# Side-chain swaps in a minibinder against bacterial 8-oxo-dGTP diphosphatase

Target, bacterial 8-oxo-dGTP diphosphatase: MTDEQTKPVVKVVAGILCRDQKVLLARRPAGDPLAGFWEFPGGKVEPGETPQRALERELDEEFGVKVRAGDFLASRLHSYPDRTIELVVYWATIEGEIAELNAHDDVAWVSPTDLEHYPLAPADEFLKEILLVRSWGSDAIAATQEEASC

Starting minibinder: QNEEKEILLELMFRMFAEFVRFFKEFRELFKNGEIDEEMVQLFRELISMFDIFMKFAEKFFKKYGEDEYIEIFEEFYSAMKKLEKKALKRQ

Modelled complex:
Amino acid sequence: MTDEQTKPVVKVVAGILCRDQKVLLARRPAGDPLAGFWEFPGGKVEPGETPQRALERELDEEFGVKVRAGDFLASRLHSYPDRTIELVVYWATIEGEIAELNAHDDVAWVSPTDLEHYPLAPADEFLKEILLVRSWGSDAIAATQEEASC
Amino acid sequence: QNEEKEILLELMFRMFAEFVRFFKEFRELFKNGEIDEEMVQLFRELISMFDIFMKFAEKFFKKYGEDEYIEIFEEFYSAMKKLEKKALKRQ
């Protein structure tokens, strides 16, 4: 019998914050194991908390900004040596401007087309293609209008 | 095993990513008016290849309870078919 049953599963929420057909990425700070990698911001889901509430709470703590969680997008398990992450991903809207950077050293608003230029944390990599496909979700001839689905 | 599922899922997404990259390039060529009859035919072949891959991937997703990805793959297929239709009309 393997030790997989003793390896903790940590539920983490991430938000796809859309504004003007771009999504928000945040860069992990110096000193972090993934320093210099970008991620979709979020954090751990606490006991008794929905993923949506966790997302709204974490973004207020991390950026000093009010966020409204929207629809579920996707989820995925990602294994690290000491734990497994259950990443659950939601669309979200930002109400206002980013006022603080309490957990990251940089932020960027990035079009789905440009996500390929950002080194993402491994657990987040699968979202690049999903978001690109979603950006094409309307009329292909109206390419200048295809990003409206945020 | 979860390990086997994770490896297969990663492989599915790596293959998907390559199809998405090809389609991204075809979209750019179409936007710029740089797609000719040969490129339209190559694009149609890409769509046929993805259809086969998607049917295979759907069996995997259903087997392992990853049904949310079926919708994403179908949306991609639909996006390719829409561009194909428009490209054929341009000729």
């Amino acid at each position: 019998m393997t030790d997989e049953q003793t390896k903790p599963v940590v539920k983490v929420v991430a938000g796809i914050l859309c504004r003007d057909q771009k999504v928000l990425l945040a860069r992990r700070p110096a000193g972090d194991p993934l320093a210099g990698f970008w991620e979709f911001p979020g954090g751990k889901v606490e006991p008794g908390e929905t993923p949506q509430r966790a997302l709204e709470r974490e973004l207020d703590e991390e950026f000093g900004v009010k966020v409204r969680a929207g629809d579920f997008l996707a989820s995925r398990l990602h294994s690290y040596p000491d734990r497994t992450i259950e990443l659950v991903v939601y669309w979200a809207t930002i109400e206002g401007e980013i006022a603080e950077l309490n957990a990251h050293d940089d932020v960027a608003w990035v079009s789905p087309t440009d996500l390929e230029h950002y080194p993402l944390a491994p657990a987040d990599e699968f979202l690049k293609e999903i978001l690109l496909v979603r950006s094409w979700g309307s009329d292909a001839i109206a390419a200048t209008q295809e990003e409206a689905s945020c | 095993q979860n390990e086997e599922k994770e490896i297969l899922l990663e492989l599915m997404f790596r293959m998907f990513a390559e199809f998405v990259r090809f389609f991204k390039e075809f979209r750019e060529l179409f936007k710029n008016g740089e797609i000719d009859e040969e490129m339209v035919q190559l694009f149609r072949e890409l769509i046929s290849m993805f259809d086969i891959f998607m049917k295979f991937a759907e069996k995997f997703f259903k087997k392992y309870g990853e049904d949310e990805y079926i919708e994403i793959f179908e949306e991609f297929y639909s996006a390719m078919k829409k561009l194909e239709k428009k490209a054929l009309k341009r000729q």

All structures and binding changes described here are computational predictions, not experimental observations.

## Step 1: E6Q+E75V

The starting design is the first reference. Its E6, on helix 1, hydrogen-bonds to target S79, while E75, on helix 3, forms a salt bridge with target R134.

Predicted binding is sharply reduced, and the variant cannot be placed reliably. Valine cannot form the salt bridge, and glutamine may be a poorer partner for the serine, so either swap could be responsible.

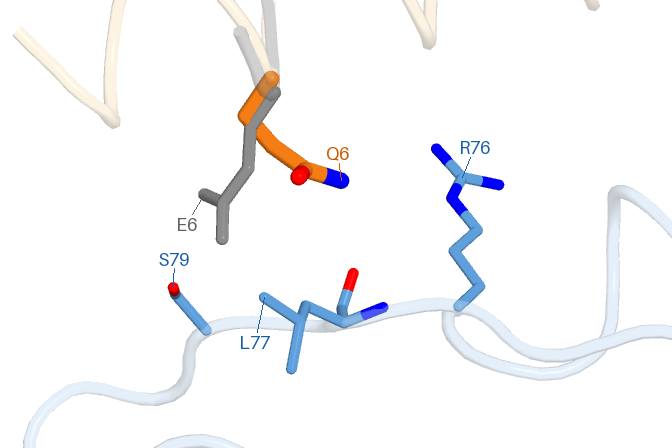
E6Q laid onto the earlier pose near target R76, L77 and S79, with the old side chain gray, the new one orange and target residues blue. Dashes in these pictures mark polar contacts in a single prediction; the text goes by what most predictions agree on, which may be fewer bonds.

## Step 2: E10R+A17G

On binder helix 1, E10 grazes target R76 and A17 rests against target E129.

The calculation strongly disfavors the pair and finds no dependable binding arrangement. The new arginine may repel target R76, while glycine removes a packing methyl group and tends to destabilize helices.

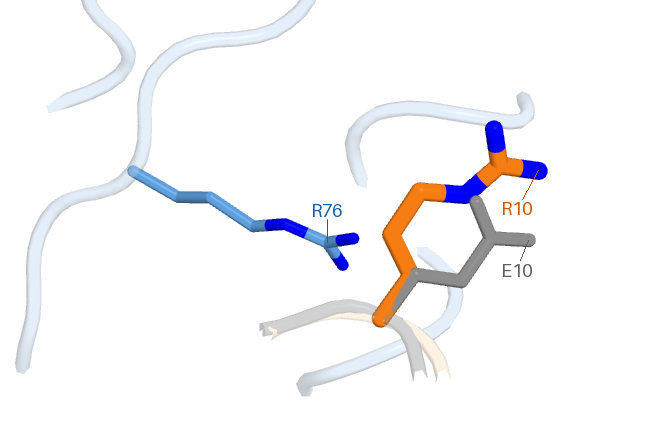
E10R laid onto the earlier pose beside target R76.

## Step 3: K24R+L83K

Binder K24, on helix 1, forms a salt bridge with target E116 and lies against target W136. On helix 3, L83 just reaches target A140.

This variant is predicted to bind far more weakly, and its placement is uncertain. Arginine keeps the charge but may fit poorly, or position 83 may need a nonpolar side chain.

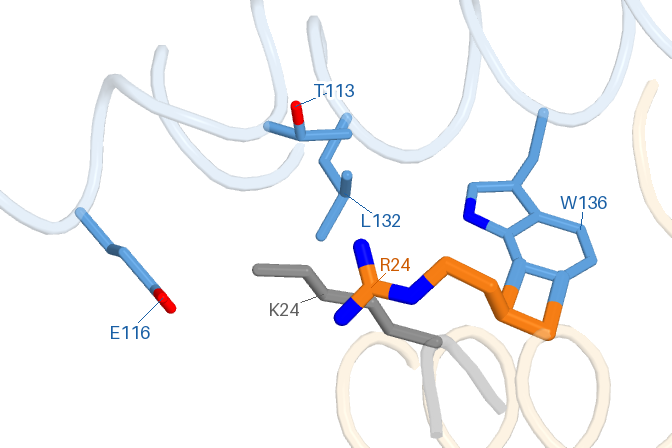
K24R with target T113, E116, L132 and W136.

## Step 4: F76L+A79M

On binder helix 3, F76 sits against target V133 and W136, while A79 only brushes that tryptophan.

Predicted binding is essentially unchanged, so the reference stays. L76 retains only target V133, whereas M79 reaches both residues. Added packing at one position may offset the loss at the other.

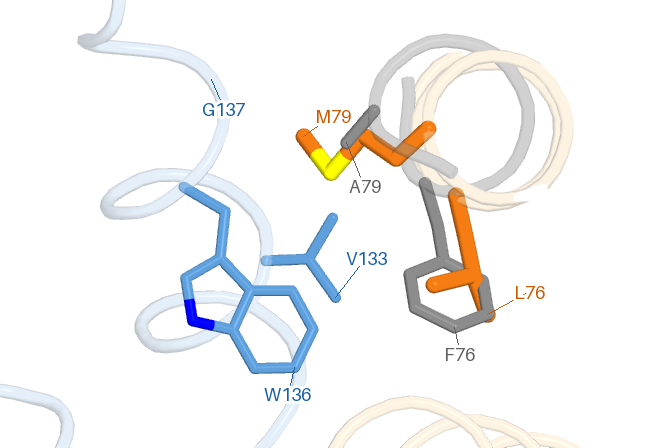
F76L+A79M with target V133, W136 and G137.

## Step 5: A79L

Binder A79, with its marginal contact to target W136, now changes alone.

The modelled interaction gets much stronger, and this variant becomes the reference. L79 nestles against target V133, W136 and G137. Further along the helix, binder E68 and Y69 gain contacts with target F72 and A74, respectively. Leucine probably fills a nonpolar space that alanine leaves open, this time with the binder's F76 ring still present.

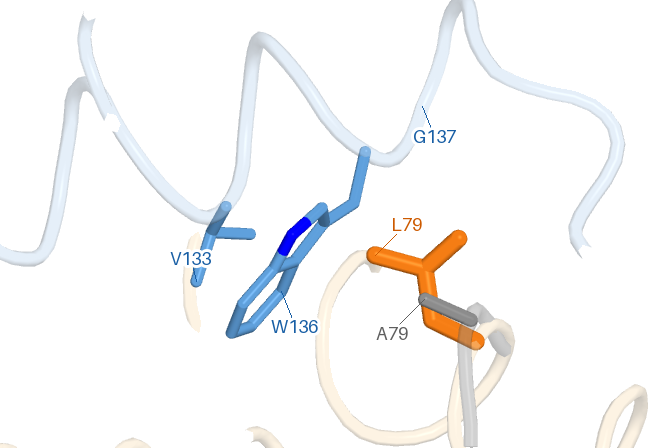
A79L with target V133, W136 and G137.

## Step 6: L9E+K31V

On binder helix 1, L9 skims target R76, and K31 has no lasting contact with the target.

The calculation favors the pair, and both swaps are carried forward. E9 lies at the fringe of target R76 and L77, and V31 still has no steady partner. Binder K86 gains packing against target I141, although binder E68 loses its hydrogen bonds to target S75. Attraction between the new glutamate and the arginine is plausible, but the contacts alone do not explain the gain.

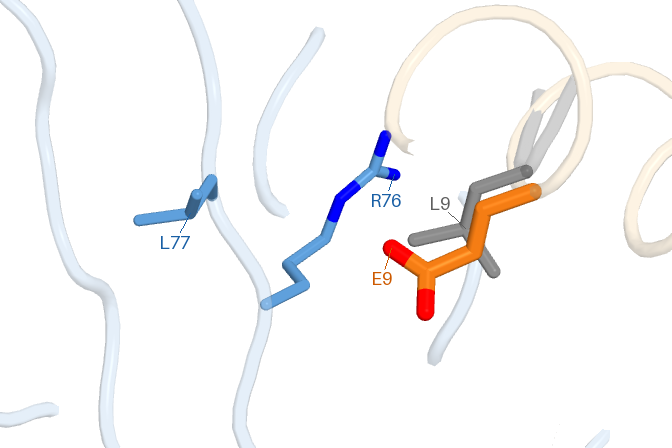
L9E with target R76 and L77.

## Step 7: E10D+I72T

In this reference, binder E10 forms a salt bridge with target R76, and I72, on helix 3, leans on target I130.

Together, the swaps are predicted to diminish binding greatly. The shorter D10 hardly reaches the arginine. T72 still touches target I130, but binder E75 loses its bridge to target R134. Weaker charge pairing and a polar group on a nonpolar patch could both contribute.

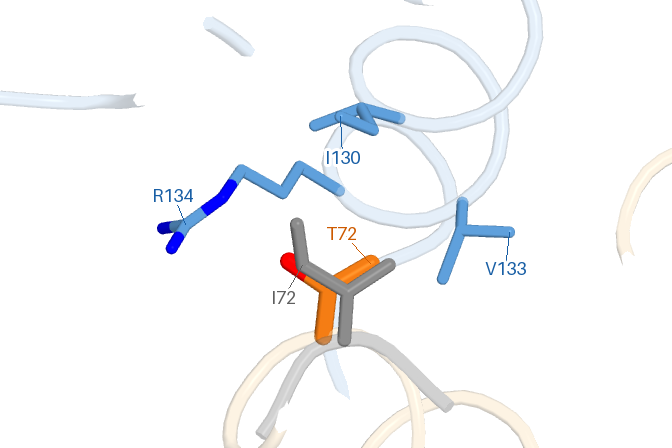
I72T with target I130, V133 and R134.

## Step 8: E9L

Binder E9, in light contact with target R76 and L77, reverts to leucine while V31 stays.

Predicted binding is reduced, so E9 is retained. L9 only grazes the arginine, and binder E68 loses contact with target A74. This reversion shows that glutamate contributes to the prediction in its own right, probably because opposite charges attract even without close contact.

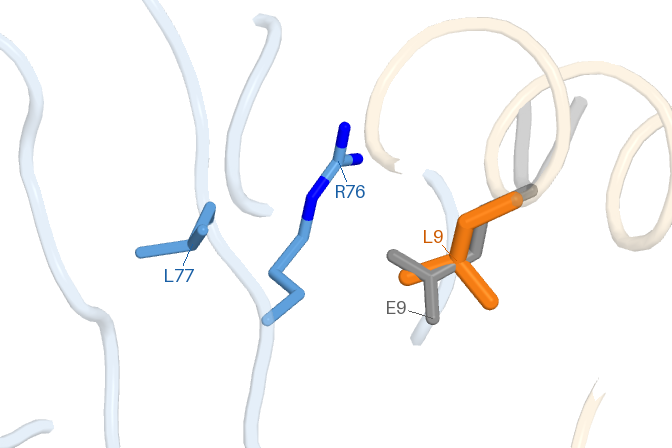
E9L with target R76 and L77.

## Step 9: I72L

Binder I72, which rests on target I130, becomes its isomer leucine.

The modelled interaction gets weaker. L72 touches both target I130 and V133, and binder E9 gains a salt bridge to target R76, yet binder Y69 loses its packing against target A74 and F126. The different branching may shift how helix 3 sits, at its neighbors' expense.

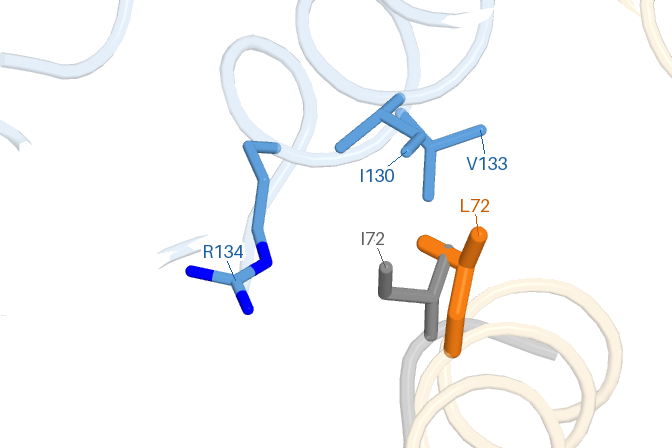
I72L with target I130, V133 and R134.

## Step 10: E6N

In the reference, binder E6 lies against target H78 and S79, hydrogen-bonding to both the backbone and side chain of that serine.

This single swap is heavily disfavored by the calculation, leaving no trustworthy pose. Asparagine is shorter and neutral, so it probably cannot reproduce glutamate's hold on the target strand.

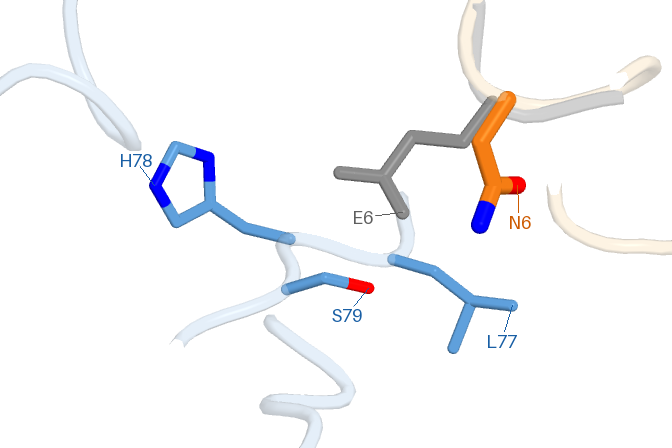
E6N laid onto the earlier pose near target L77, H78 and S79.

## Step 11: E6N+E10D

Two binder glutamates are shortened: E6, hydrogen-bonded to target S79, and E10, paired with target R76.

Predicted binding is greatly reduced, with no reliable contacts to inspect. E6N alone does similar damage, so this step says little about aspartate at position 10, except that it offers no rescue.

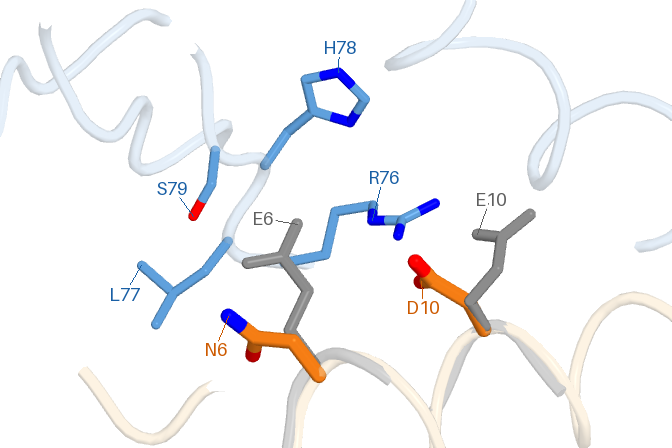
E6N+E10D laid onto the earlier pose near target R76, L77, H78 and S79.

## Step 12: E6Y+I72M

These swaps replace the binder's hydrogen-bond partner for target S79 and the isoleucine resting on target I130.

The variant is predicted to bind much more weakly. Y6 lies against target L77 and S79 without the hydrogen bonds. M72 keeps target I130, but binder E68 and Y69 both lose target A74. Lost polar bonds and altered helix packing are both plausible causes.

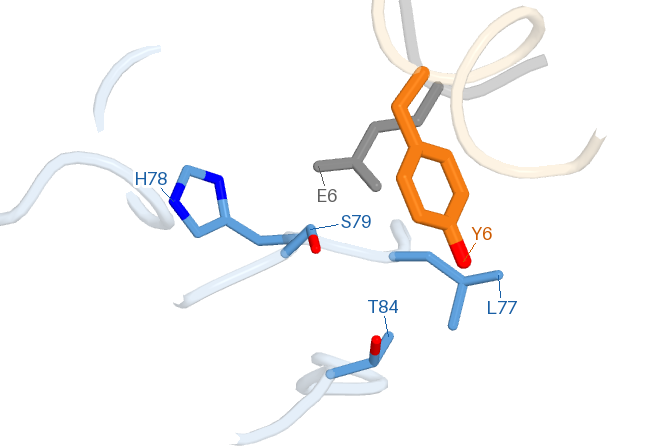
E6Y with target L77, H78, S79 and T84.

## Step 13: E9K+F16R

On binder helix 1, E9 sits loosely beside target R76 and L77, and F16 presses against target E129.

The modelled interaction becomes far weaker, and no convincing complex emerges. K9 may repel target R76. Although R16 could in principle pair with target E129, that site may be better served by aromatic packing.

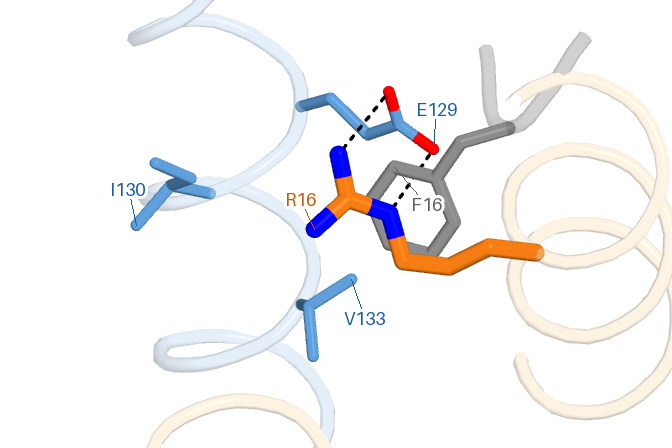
F16R with target E129, I130 and V133.

## Step 14: I72T

Binder I72, in contact with target I130, changes to threonine on its own.

The swap is predicted to diminish binding severely. T72 touches target I130 and V133, but the bridge from binder E75 to target R134 disappears again. Threonine keeps isoleucine's branching, so its smaller size and polarity are the likely problems. This swap could account for step 7 without E10D.

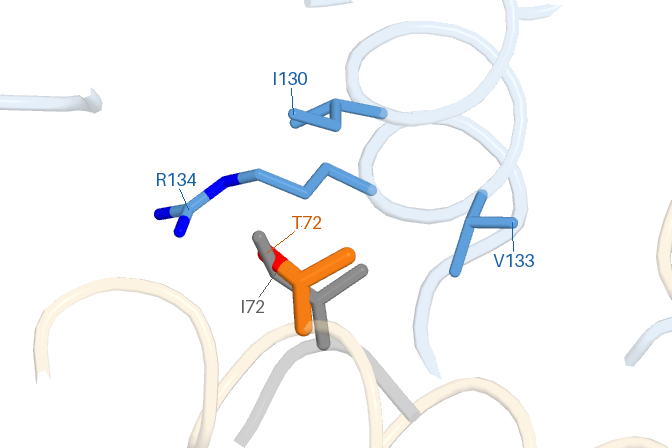
I72T with target I130, V133 and R134.

## Step 15: E10D+Y69F

Binder E10 pairs with target R76. On helix 3, Y69 contacts target A74, F126 and I130 and hydrogen-bonds to the backbone of target S75.

Predicted binding is improved, and both swaps join the reference. D10 keeps the salt bridge. F69 gives up the hydrogen bond but retains its packing and adds target R76. That arginine also gains a salt bridge from binder E9 and packing from binder F13. Removing the hydroxyl may let the arginine settle among the rings and acids, though neither swap is tested alone.

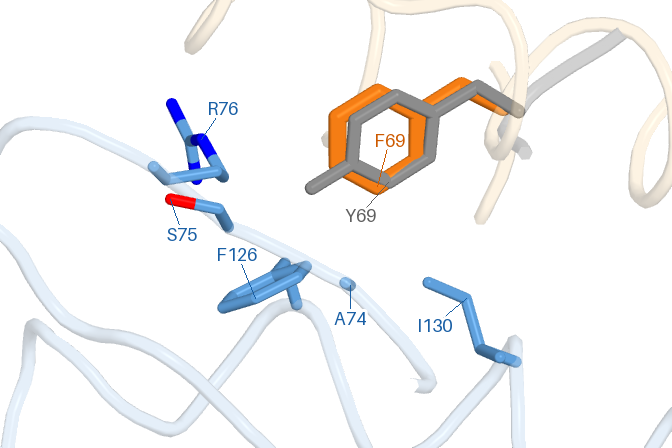
Y69F with target A74, S75, R76, F126 and I130.

## The resulting design

The best design carries L9E+E10D+K31V+Y69F+A79L and is predicted, with a confidently modelled interface, to bind far more tightly than the start.

Final sequence: QNEEKEILEDLMFRMFAEFVRFFKEFRELFVNGEIDEEMVQLFRELISMFDIFMKFAEKFFKKYGEDEFIEIFEEFYSLMKKLEKKALKRQ

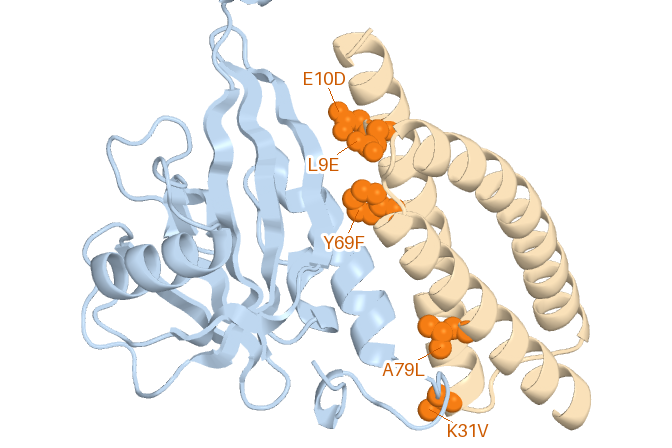
The whole final complex, with the target pale blue, the binder pale orange and side chains that differ from the start as orange spheres.

## What this target wants from a binder

Along the target's strand, the predictions favor acidic binder residues: glutamate at 6 to hydrogen-bond with target S79, and E9 and D10 around target R76. Beside them, binder F69, favored together with D10, spans the strand and the helix bearing target F126 and I130.

Along that target helix, they favor well-fitted nonpolar side chains. Binder position 72 prefers isoleucine to leucine or threonine, and leucine at 79, against target W136, gives the clearest single gain. The final model also keeps binder F16 and A17 against target E129, and salt bridges from binder K24 and E75 to target E116 and R134, though these positions change only in paired swaps.

The predictions argue against a short, neutral side chain at binder position 6 or a polar one at 72. Less directly, they also discourage positive charge near target R76.